# Designing a minibinder for the zebrafish C2orf76 homolog

The target is the UPF0538 protein C2orf76 homolog from Danio rerio.

Target sequence: MMCDRAVLTVRLVRSFEHRNFKPLVFKDVNLDQTVDEFISFVKQDISVRAGLPPPFRKFDYDTLKIIHQAHGAKTNELVMSLEDDEKLILREGCRLRACGVANETELAFFKMTDYIKFKADPHSEW

Starting binder sequence: SEIIQRIYDTFPYYWLEAKRGGSKEALYRAYLRFKRELIQAGDYDALGIAQEIFYEYWDDLNQ

Modelled complex:
């Protein structure tokens, strides 16, 4: 009944190494939209959002990954790792719900090439 | 709000425990509890504040 409205967190990642992160809250998110539609929505919001520092506004984010799934996080996923990309990276053409996004889900939004570089020489969990 | 004040009372304590070689788990679980409370209250402005506070401590632990 109320399954198509969600509160999501999108954590913008400007740099993994320098820890240039910024969490944004999105309310009333339709989980039956596609990943592509949601990315477009987030980018539009970033371009006009008050209080967002300019370096976060003009960065070419291209990839969403689930950091935390509210209903599943209590057992084995208390600390997000750099693993499980096939499961946790949202695939283009999928709908958010089908990719495992639920109410209270937290997502990272980053540049894939930066992520690949960071995984090759990680210093910490993020 | 009262929830934000409780966050200021709680997160530094669990952060310090984690810095002293303890688990980050207590801080993370406290964050999840406050997040749920704020969502249930419909206070999304406070939720944004809570997340900025949480991630400041969390990112420090992951250095």
């Amino acid at each position: 009944m109320m399954c198509d409205r969600a509160v999501l967190t999108v954590r913008l990642v400007r740099s993994f190494e320098h820890r240039n992160f910024k969490p944004l809250v999105f309310k009333d998110v339709n989980l039956d939209q596609t990943v592509d539609e949601f990315i477009s929505f987030v980018k539009q919001d970033i371009s006009v959002r008050a209080g967002l520092p300019p370096p976060f506004r003009k960065f070419d984010y291209d990839t969403l990954k689930i950091i935390h799934q509210a209903h599943g996080a209590k057992t084995n996923e208390l600390v997000m790792s750099l693993e499980d990309d096939e499961k946790l990276i949202l695939r283009e053409g999928c709908r958010l719900r089908a990719c495992g996004v639920a109410n209270e889900t937290e997502l990272a939004f980053f540049k894939m090439t930066d992520y690949i570089k960071f995984k090759a020489d990680p210093h910490s969990e993020w | 709000s009262e929830i934000i004040q409780r966050i200021y009372d709680t997160f530094p304590y669990y952060w310090l425990e984690a810095k002293r070689g303890g688990s980050k788990e207590a801080l993370y679980r406290a964050y999840l509890r406050f997040k749920r409370e704020l969502i249930q209250a419909g206070d999304y402005d406070a939720l944004g504040i809570a997340q900025e506070i949480f991630y400041e401590y969390w990112d420090d632990l992951n250095q």

Every structure and outcome here is computed, and none is measured.

## 1. Positions 25 and 28

On the binder's second helix, Glu25 has no steady partner, while Tyr28 hydrogen-bonds to target His68 and rests against target Leu78. Would a variant with phenylalanine in place of Glu25 and methionine in place of Tyr28 be preferred over the starting binder?

No, the predictions suggest it probably binds less well, so the start remains the parent sequence. Both new side chains touch target Asn76, but the binder shifts, and its Lys35 and Ile39 lose target Glu104. That loss may outweigh the new packing.

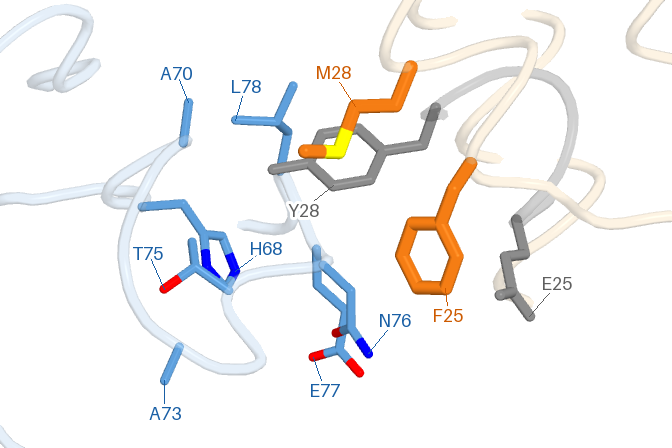
Methionine in place of Tyr28 and phenylalanine in place of Glu25 near target His68, Asn76 and Leu78, with old side chains gray, new ones orange and target residues blue. Here and below, any dashes link polar atoms that lie close in one sampled model; the text goes by what most predictions agree on, which may be fewer bonds.

## 2. Positions 28 and 48

Binder Tyr28 contacts target His68 and Leu78, and binder Gly48, on the third helix, only grazes target Val25. Which way does affinity move with methionine in place of Tyr28 and glutamine in place of Gly48?

Upward: predicted affinity rises greatly, and this variant becomes the parent sequence. Met28 keeps the packing against target Leu78. Gln48 lies against target Val25 and hydrogen-bonds to the backbone of that residue and Pro23. An amide reaching a strand that glycine hardly touches is a plausible explanation, though the two changes are not separated.

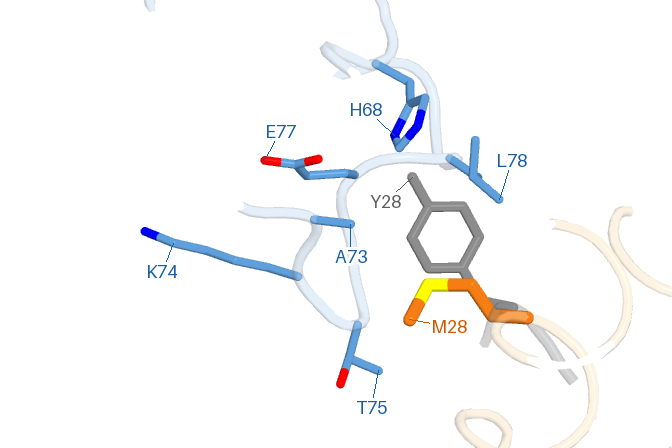
Methionine in place of Tyr28, near target His68 and Leu78.

## 3. Positions 52 and 63

Binder Glu52 forms a salt bridge with target Lys22, and the binder's terminal Gln63 touches target Arg19. Suppose tryptophan is put in place of each. What happens to binding?

It is predicted to weaken sharply. Trp52 contacts target Pro23 and Gly51, and Trp63 stays on target Arg19. However, the salt bridge goes, as does some packing against target Glu104 and Glu106, and the added bulk apparently fails to compensate.

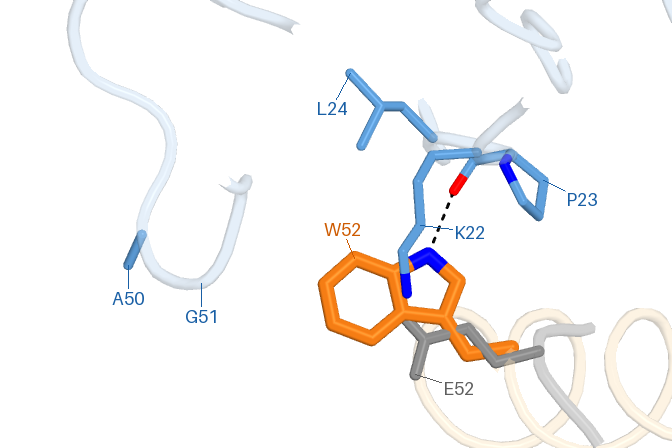
Tryptophan in place of Glu52, near target Lys22, Pro23 and Gly51.

## 4. Positions 17 and 44

Binder Glu17, on the first helix, has no steady target contact, whereas binder Tyr44 lies against target Val7 and Lys27. Would glutamine in place of Glu17 and phenylalanine in place of Tyr44 make the binder better?

Probably not; the modelled variant looks far worse. Phe44 keeps both partners and Gln17 gains none, so their contacts do not explain the drop.

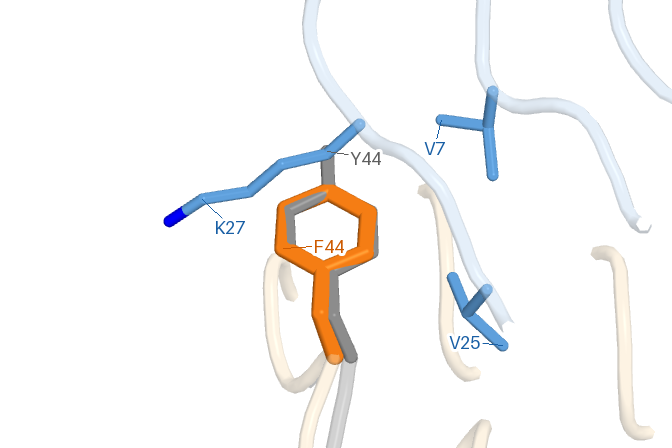
Phenylalanine in place of Tyr44, near target Val7, Val25 and Lys27.

## 5. Positions 12 and 28

Binder Pro12 has no regular target partner, and binder Met28 touches target Leu78. With alanine in place of Pro12 and tyrosine in place of Met28, do we lose affinity?

Yes, computed affinity falls. Tyr28 hydrogen-bonds to target His68 and the Thr75 backbone, but binder Leu32 and Trp58 lose their packing against target His68 and Val79, respectively. The ring may unsettle its neighbors in this setting, or Ala12 may act indirectly.

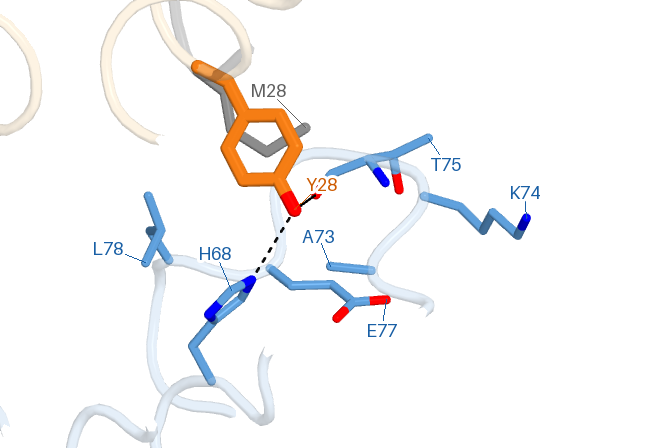
Tyrosine in place of Met28, near target His68, Thr75 and Leu78.

## 6. Positions 34 and 56

Neither Phe34 on the binder's second helix nor Glu56 on its third steadily touches the target. Are methionine in place of Phe34 and proline in place of Glu56 harmful or helpful to the complex?

Helpful, the prediction says, and both changes enter the parent sequence. Neither new residue engages the target, so contacts offer no explanation. Proline usually strains a helix, making this a poor result to generalize from.

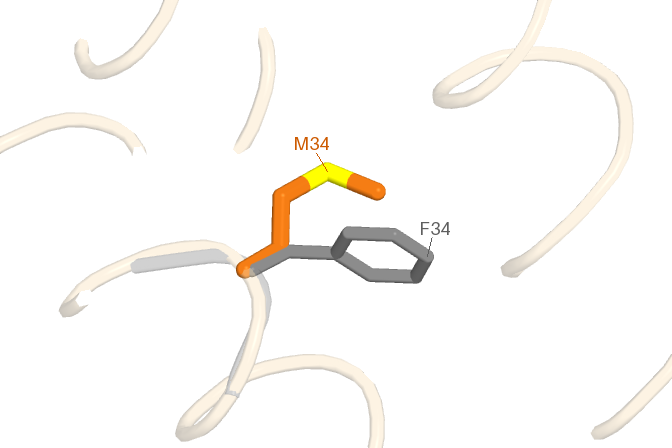
Methionine in place of Phe34, with no target residue close enough to show.

## 7. Positions 25 and 51

Binder Glu25 lacks a steady partner, while binder Gln51 hydrogen-bonds to target Thr9 and touches target Pro23. Would a variant with tyrosine in place of Glu25 and alanine in place of Gln51 be preferred over the parent sequence?

Yes, it is predicted to bind better and becomes the parent sequence. Tyr25 rests against target Glu77 and hydrogen-bonds to it. Ala51 retains target Pro23, and binder Gln48 gains a hydrogen bond to target Arg49, although binder Tyr31 loses target Glu106. The gain could reflect the new hold on the target loop, an easier fit against the strand, or both.

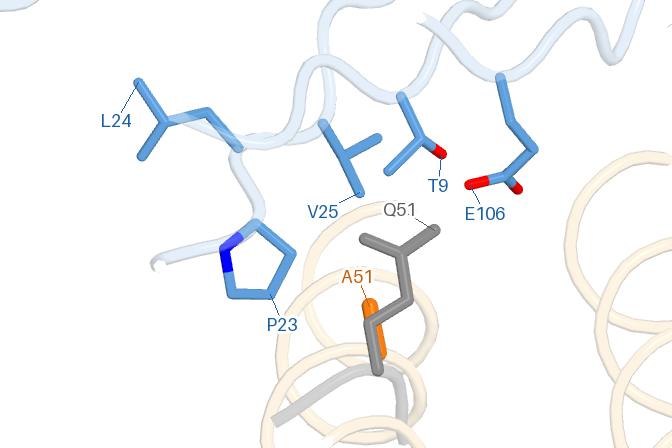
Alanine in place of Gln51, near target Thr9 and Pro23.

## 8. Positions 25 and 28

Binder Tyr25 hydrogen-bonds to target Glu77, and binder Met28 lies against target Glu77 and Leu78. Which way does affinity move with glutamate in place of Tyr25 and tyrosine in place of Met28?

Neither way: predicted affinity is about unchanged, and the parent sequence stays. Glu25 only brushes target Thr75, but Tyr28 nestles among target His68, Thr75, Asn76 and Leu78 and hydrogen-bonds to the loop's backbone. Those gains may offset the loss of Tyr25.

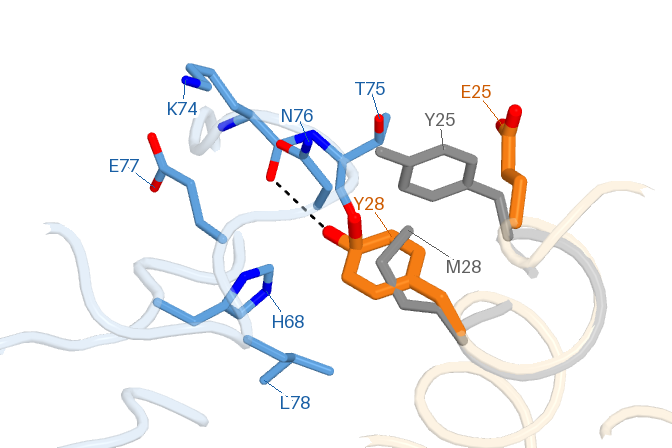
Tyrosine in place of Met28 and glutamate in place of Tyr25, near target His68, Thr75, Glu77 and Leu78.

## 9. Positions 39 and 55

Binder Ile39 touches target Val7 and Glu104. Binder Tyr55 lies against target Arg11 and Pro23 and hydrogen-bonds to target Glu106. Suppose we put lysine in place of Ile39 and phenylalanine in place of Tyr55. What happens to binding?

It is expected to weaken greatly. The binder cannot be placed reliably, so its new contacts are unknown. Adding charge at a packing position or removing the hydroxyl that reaches target Glu106 could be responsible.

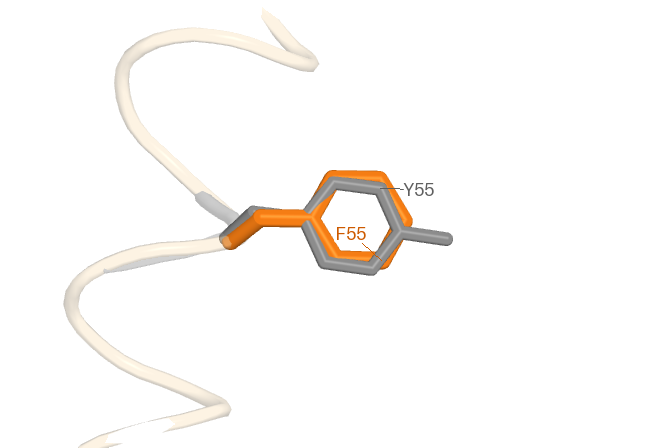
Phenylalanine in place of Tyr55, with the old binder overlaid on the new pose and no target residue close enough to show.

## 10. Positions 25 and 48

Binder Tyr25 holds target Glu77, while binder Gln48 hydrogen-bonds to target Arg49 and the backbone of target Pro23 and Val25. Would glutamate in place of Tyr25 and isoleucine in place of Gln48 improve the binder?

Probably not; it looks far worse in the prediction. Glu25 bonds to target Asn76, and Ile48 touches target Val25 but cannot make side-chain hydrogen bonds. Since variant 8 tolerates Glu25, albeit alongside Tyr28, the missing amide is the likelier cause.

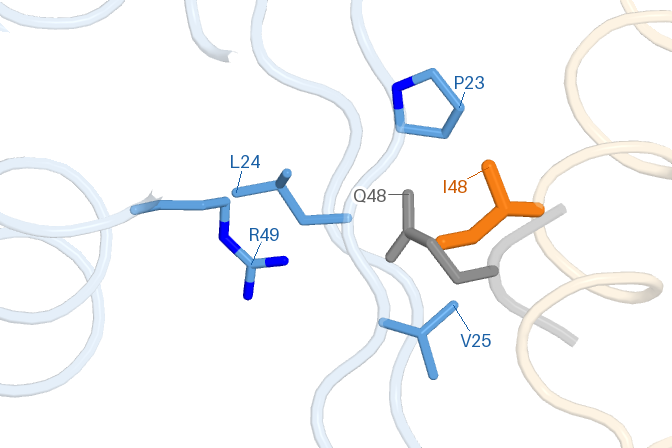
Isoleucine in place of Gln48, near target Pro23, Val25 and Arg49.

## 11. Positions 24 and 59

Binder Lys24 has no steady partner in the parent sequence. Binder Asp59 pairs with target Arg11, touches target Phe21 and bonds through its backbone to target Arg19. With serine in place of Lys24 and glutamate in place of Asp59, do we lose affinity?

Yes, modelled affinity falls, even though Glu59 forms salt bridges with both arginines. Ser24 finds no partner, and binder Tyr25 loses target Glu77. The longer acid may nudge the binder out of position.

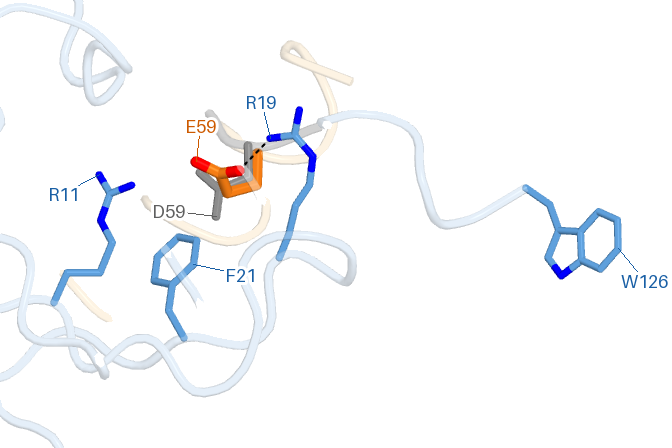
Glutamate in place of Asp59, near target Arg11, Arg19 and Phe21.

## 12. Positions 32 and 52

Binder Leu32 sits against target His68 and Leu78, and binder Glu52 now only skims target Pro23. Are methionine in place of Leu32 and arginine in place of Glu52 harmful or helpful?

Harmful, by prediction. Met32 keeps target His68 but trades Leu78 for Glu106, and Arg52 remains marginal. Binder Tyr25 and Met28 both leave target Glu77, suggesting a poorer fit along that loop.

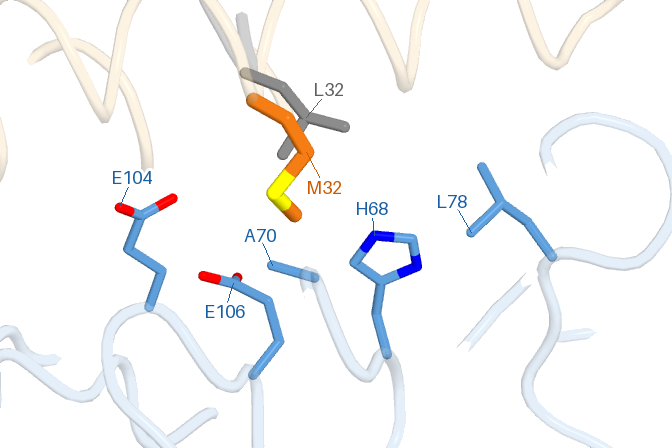
Methionine in place of Leu32, near target His68, Leu78 and Glu106.

## 13. Positions 3 and 28

Binder Ile3 makes no lasting target contact, while binder Met28 touches target Glu77 and Leu78. Would a variant with valine in place of Ile3 and tyrosine in place of Met28 be preferred?

No, the parent sequence is predicted to bind better. Tyr28 adds hydrogen bonds to target His68 and Thr75, but binder Leu32 loses target Leu78. As in variant 5, the new bonds may not repay the disturbed packing.

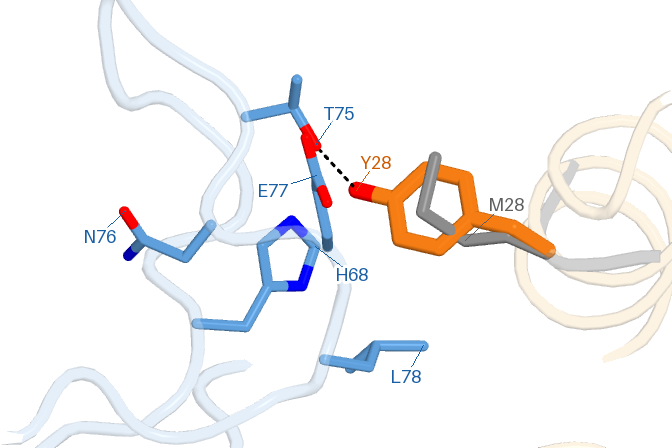
Tyrosine in place of Met28, near target His68, Thr75, Glu77 and Leu78.

## 14. Positions 32 and 48

Binder Leu32 contacts target His68 and Leu78, and binder Gln48 bonds to target Pro23, Val25 and Arg49. Which way does affinity move with tyrosine in place of each?

Downward: computed affinity drops steeply. Tyr32 hydrogen-bonds to target His68 and Glu104, and Tyr48 to target Lys22. But the binder shifts, giving up glutamine's bonds to the strand as well as contacts with target Glu77. One or both rings may be too large for the original fit.

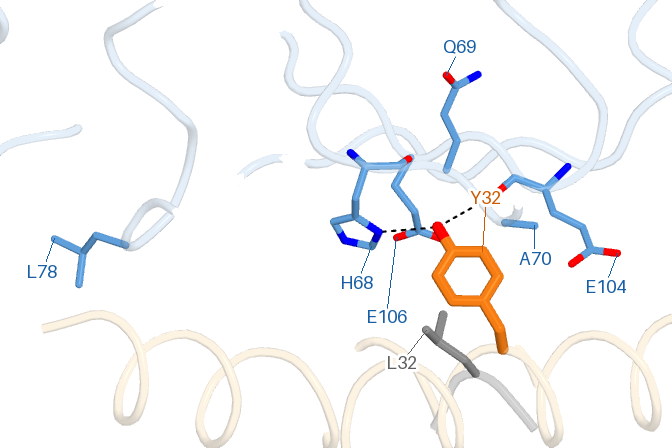
Tyrosine in place of Leu32, near target His68, Ala70 and Glu104.

## 15. Positions 16 and 50

Binder Leu16 and Ala50 have no regular target partners. Suppose we put glutamate in place of Leu16 and leucine in place of Ala50. What happens to binding?

Predicted binding probably weakens. Neither new residue engages the target, yet binder Tyr25 and Met28 lose target Glu77, perhaps because the binder's helices pack differently.

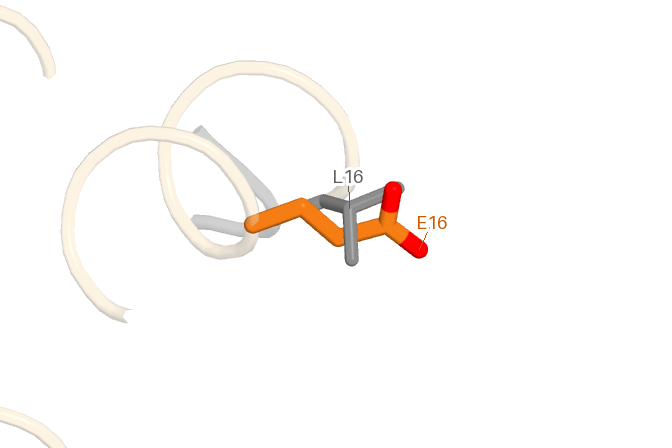
Glutamate in place of Leu16, with no target residue close enough to show.

## 16. Positions 3 and 15

Ile3 and Trp15, on the binder's first helix, make no steady target contact. Would valine in place of Ile3 and tyrosine in place of Trp15 make the binder better?

Probably not; modelled binding and contacts look unchanged, and the parent sequence stays. The apparent tolerance of Val3 points to Tyr28 as the likelier problem in variant 13.

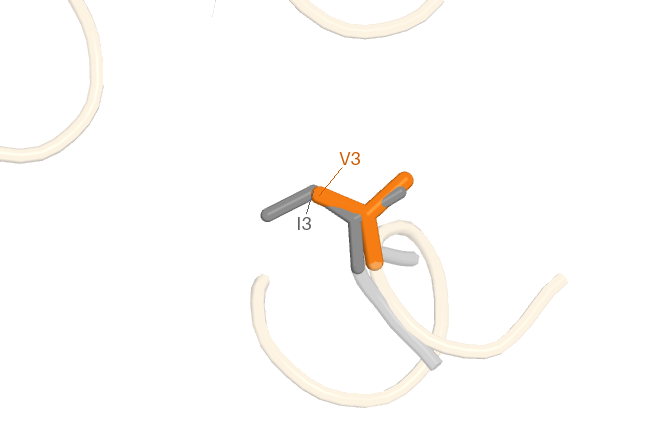
Valine in place of Ile3, with no target residue close enough to show.

## 17. Positions 55 and 62

Binder Tyr55 touches target Arg11 and Pro23 and bonds to target Glu106, while binder Asn62 grazes target Val79 and Glu125. With tryptophan in place of Tyr55 and leucine in place of Asn62, do we lose affinity?

Yes, predicted affinity falls. Leu62 settles against target Val79, Glu125 and Trp126. Trp55 keeps the old packing and adds target Leu78, but lacks the bond to target Glu106. Together with variant 9, this suggests that the tyrosine hydroxyl matters, though neither variant isolates it.

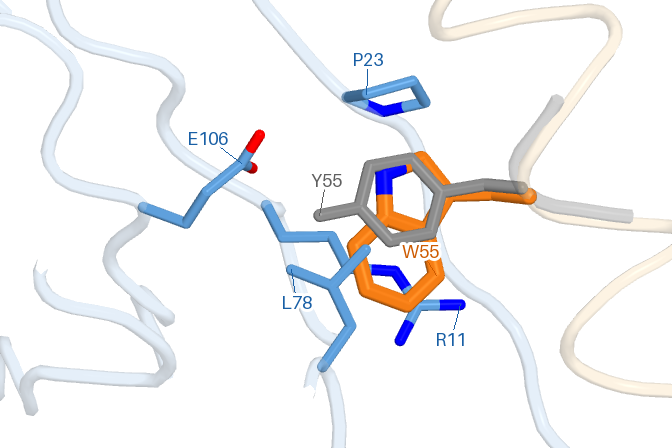
Tryptophan in place of Tyr55, near target Arg11, Pro23, Leu78 and Glu106.

## What the target wants from a binder

The best design is variant 7, predicted to bind far better than the start. It carries Tyr25, Met28, Met34, Gln48, Ala51 and Pro56.

Final binder sequence: SEIIQRIYDTFPYYWLEAKRGGSKYALMRAYLRMKRELIQAGDYDALQIAAEIFYPYWDDLNQ

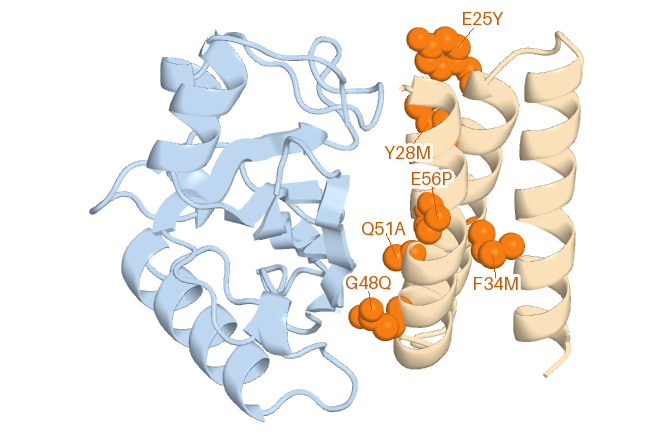
The final complex, with the target pale blue, the binder pale orange and side chains that differ from the start as orange spheres.

The predictions favor an interface built from the binder's second and third helices. On the third, they favor glutamine at 48 to hydrogen-bond with the target's strand backbone, tyrosine at 55 to reach target Glu106, and a short acid at 59 beside target Arg11. Alanine suffices at 51. Binder Tyr44 and Leu47 cover target Val7, Val25 and Lys27, while binder Phe54 and Trp58 meet target Leu78.

On the second helix, they favor nonpolar Met28 and Leu32 around target Leu78, Tyr25 against target Glu77, and Ile39 against target Val7. Binder Lys35 and Arg36, never varied, supply positive charge to target Glu106 and Glu104, respectively.

Because the changes come in pairs, each preference is an inference. With that caution, the predictions argue against isoleucine or tyrosine at 48, removing the hydroxyl at 44 or 55, placing lysine at 39, or replacing leucine at 32 with a longer or bulkier side chain. Extra local contacts often fail to help when they cost the binder its fit elsewhere.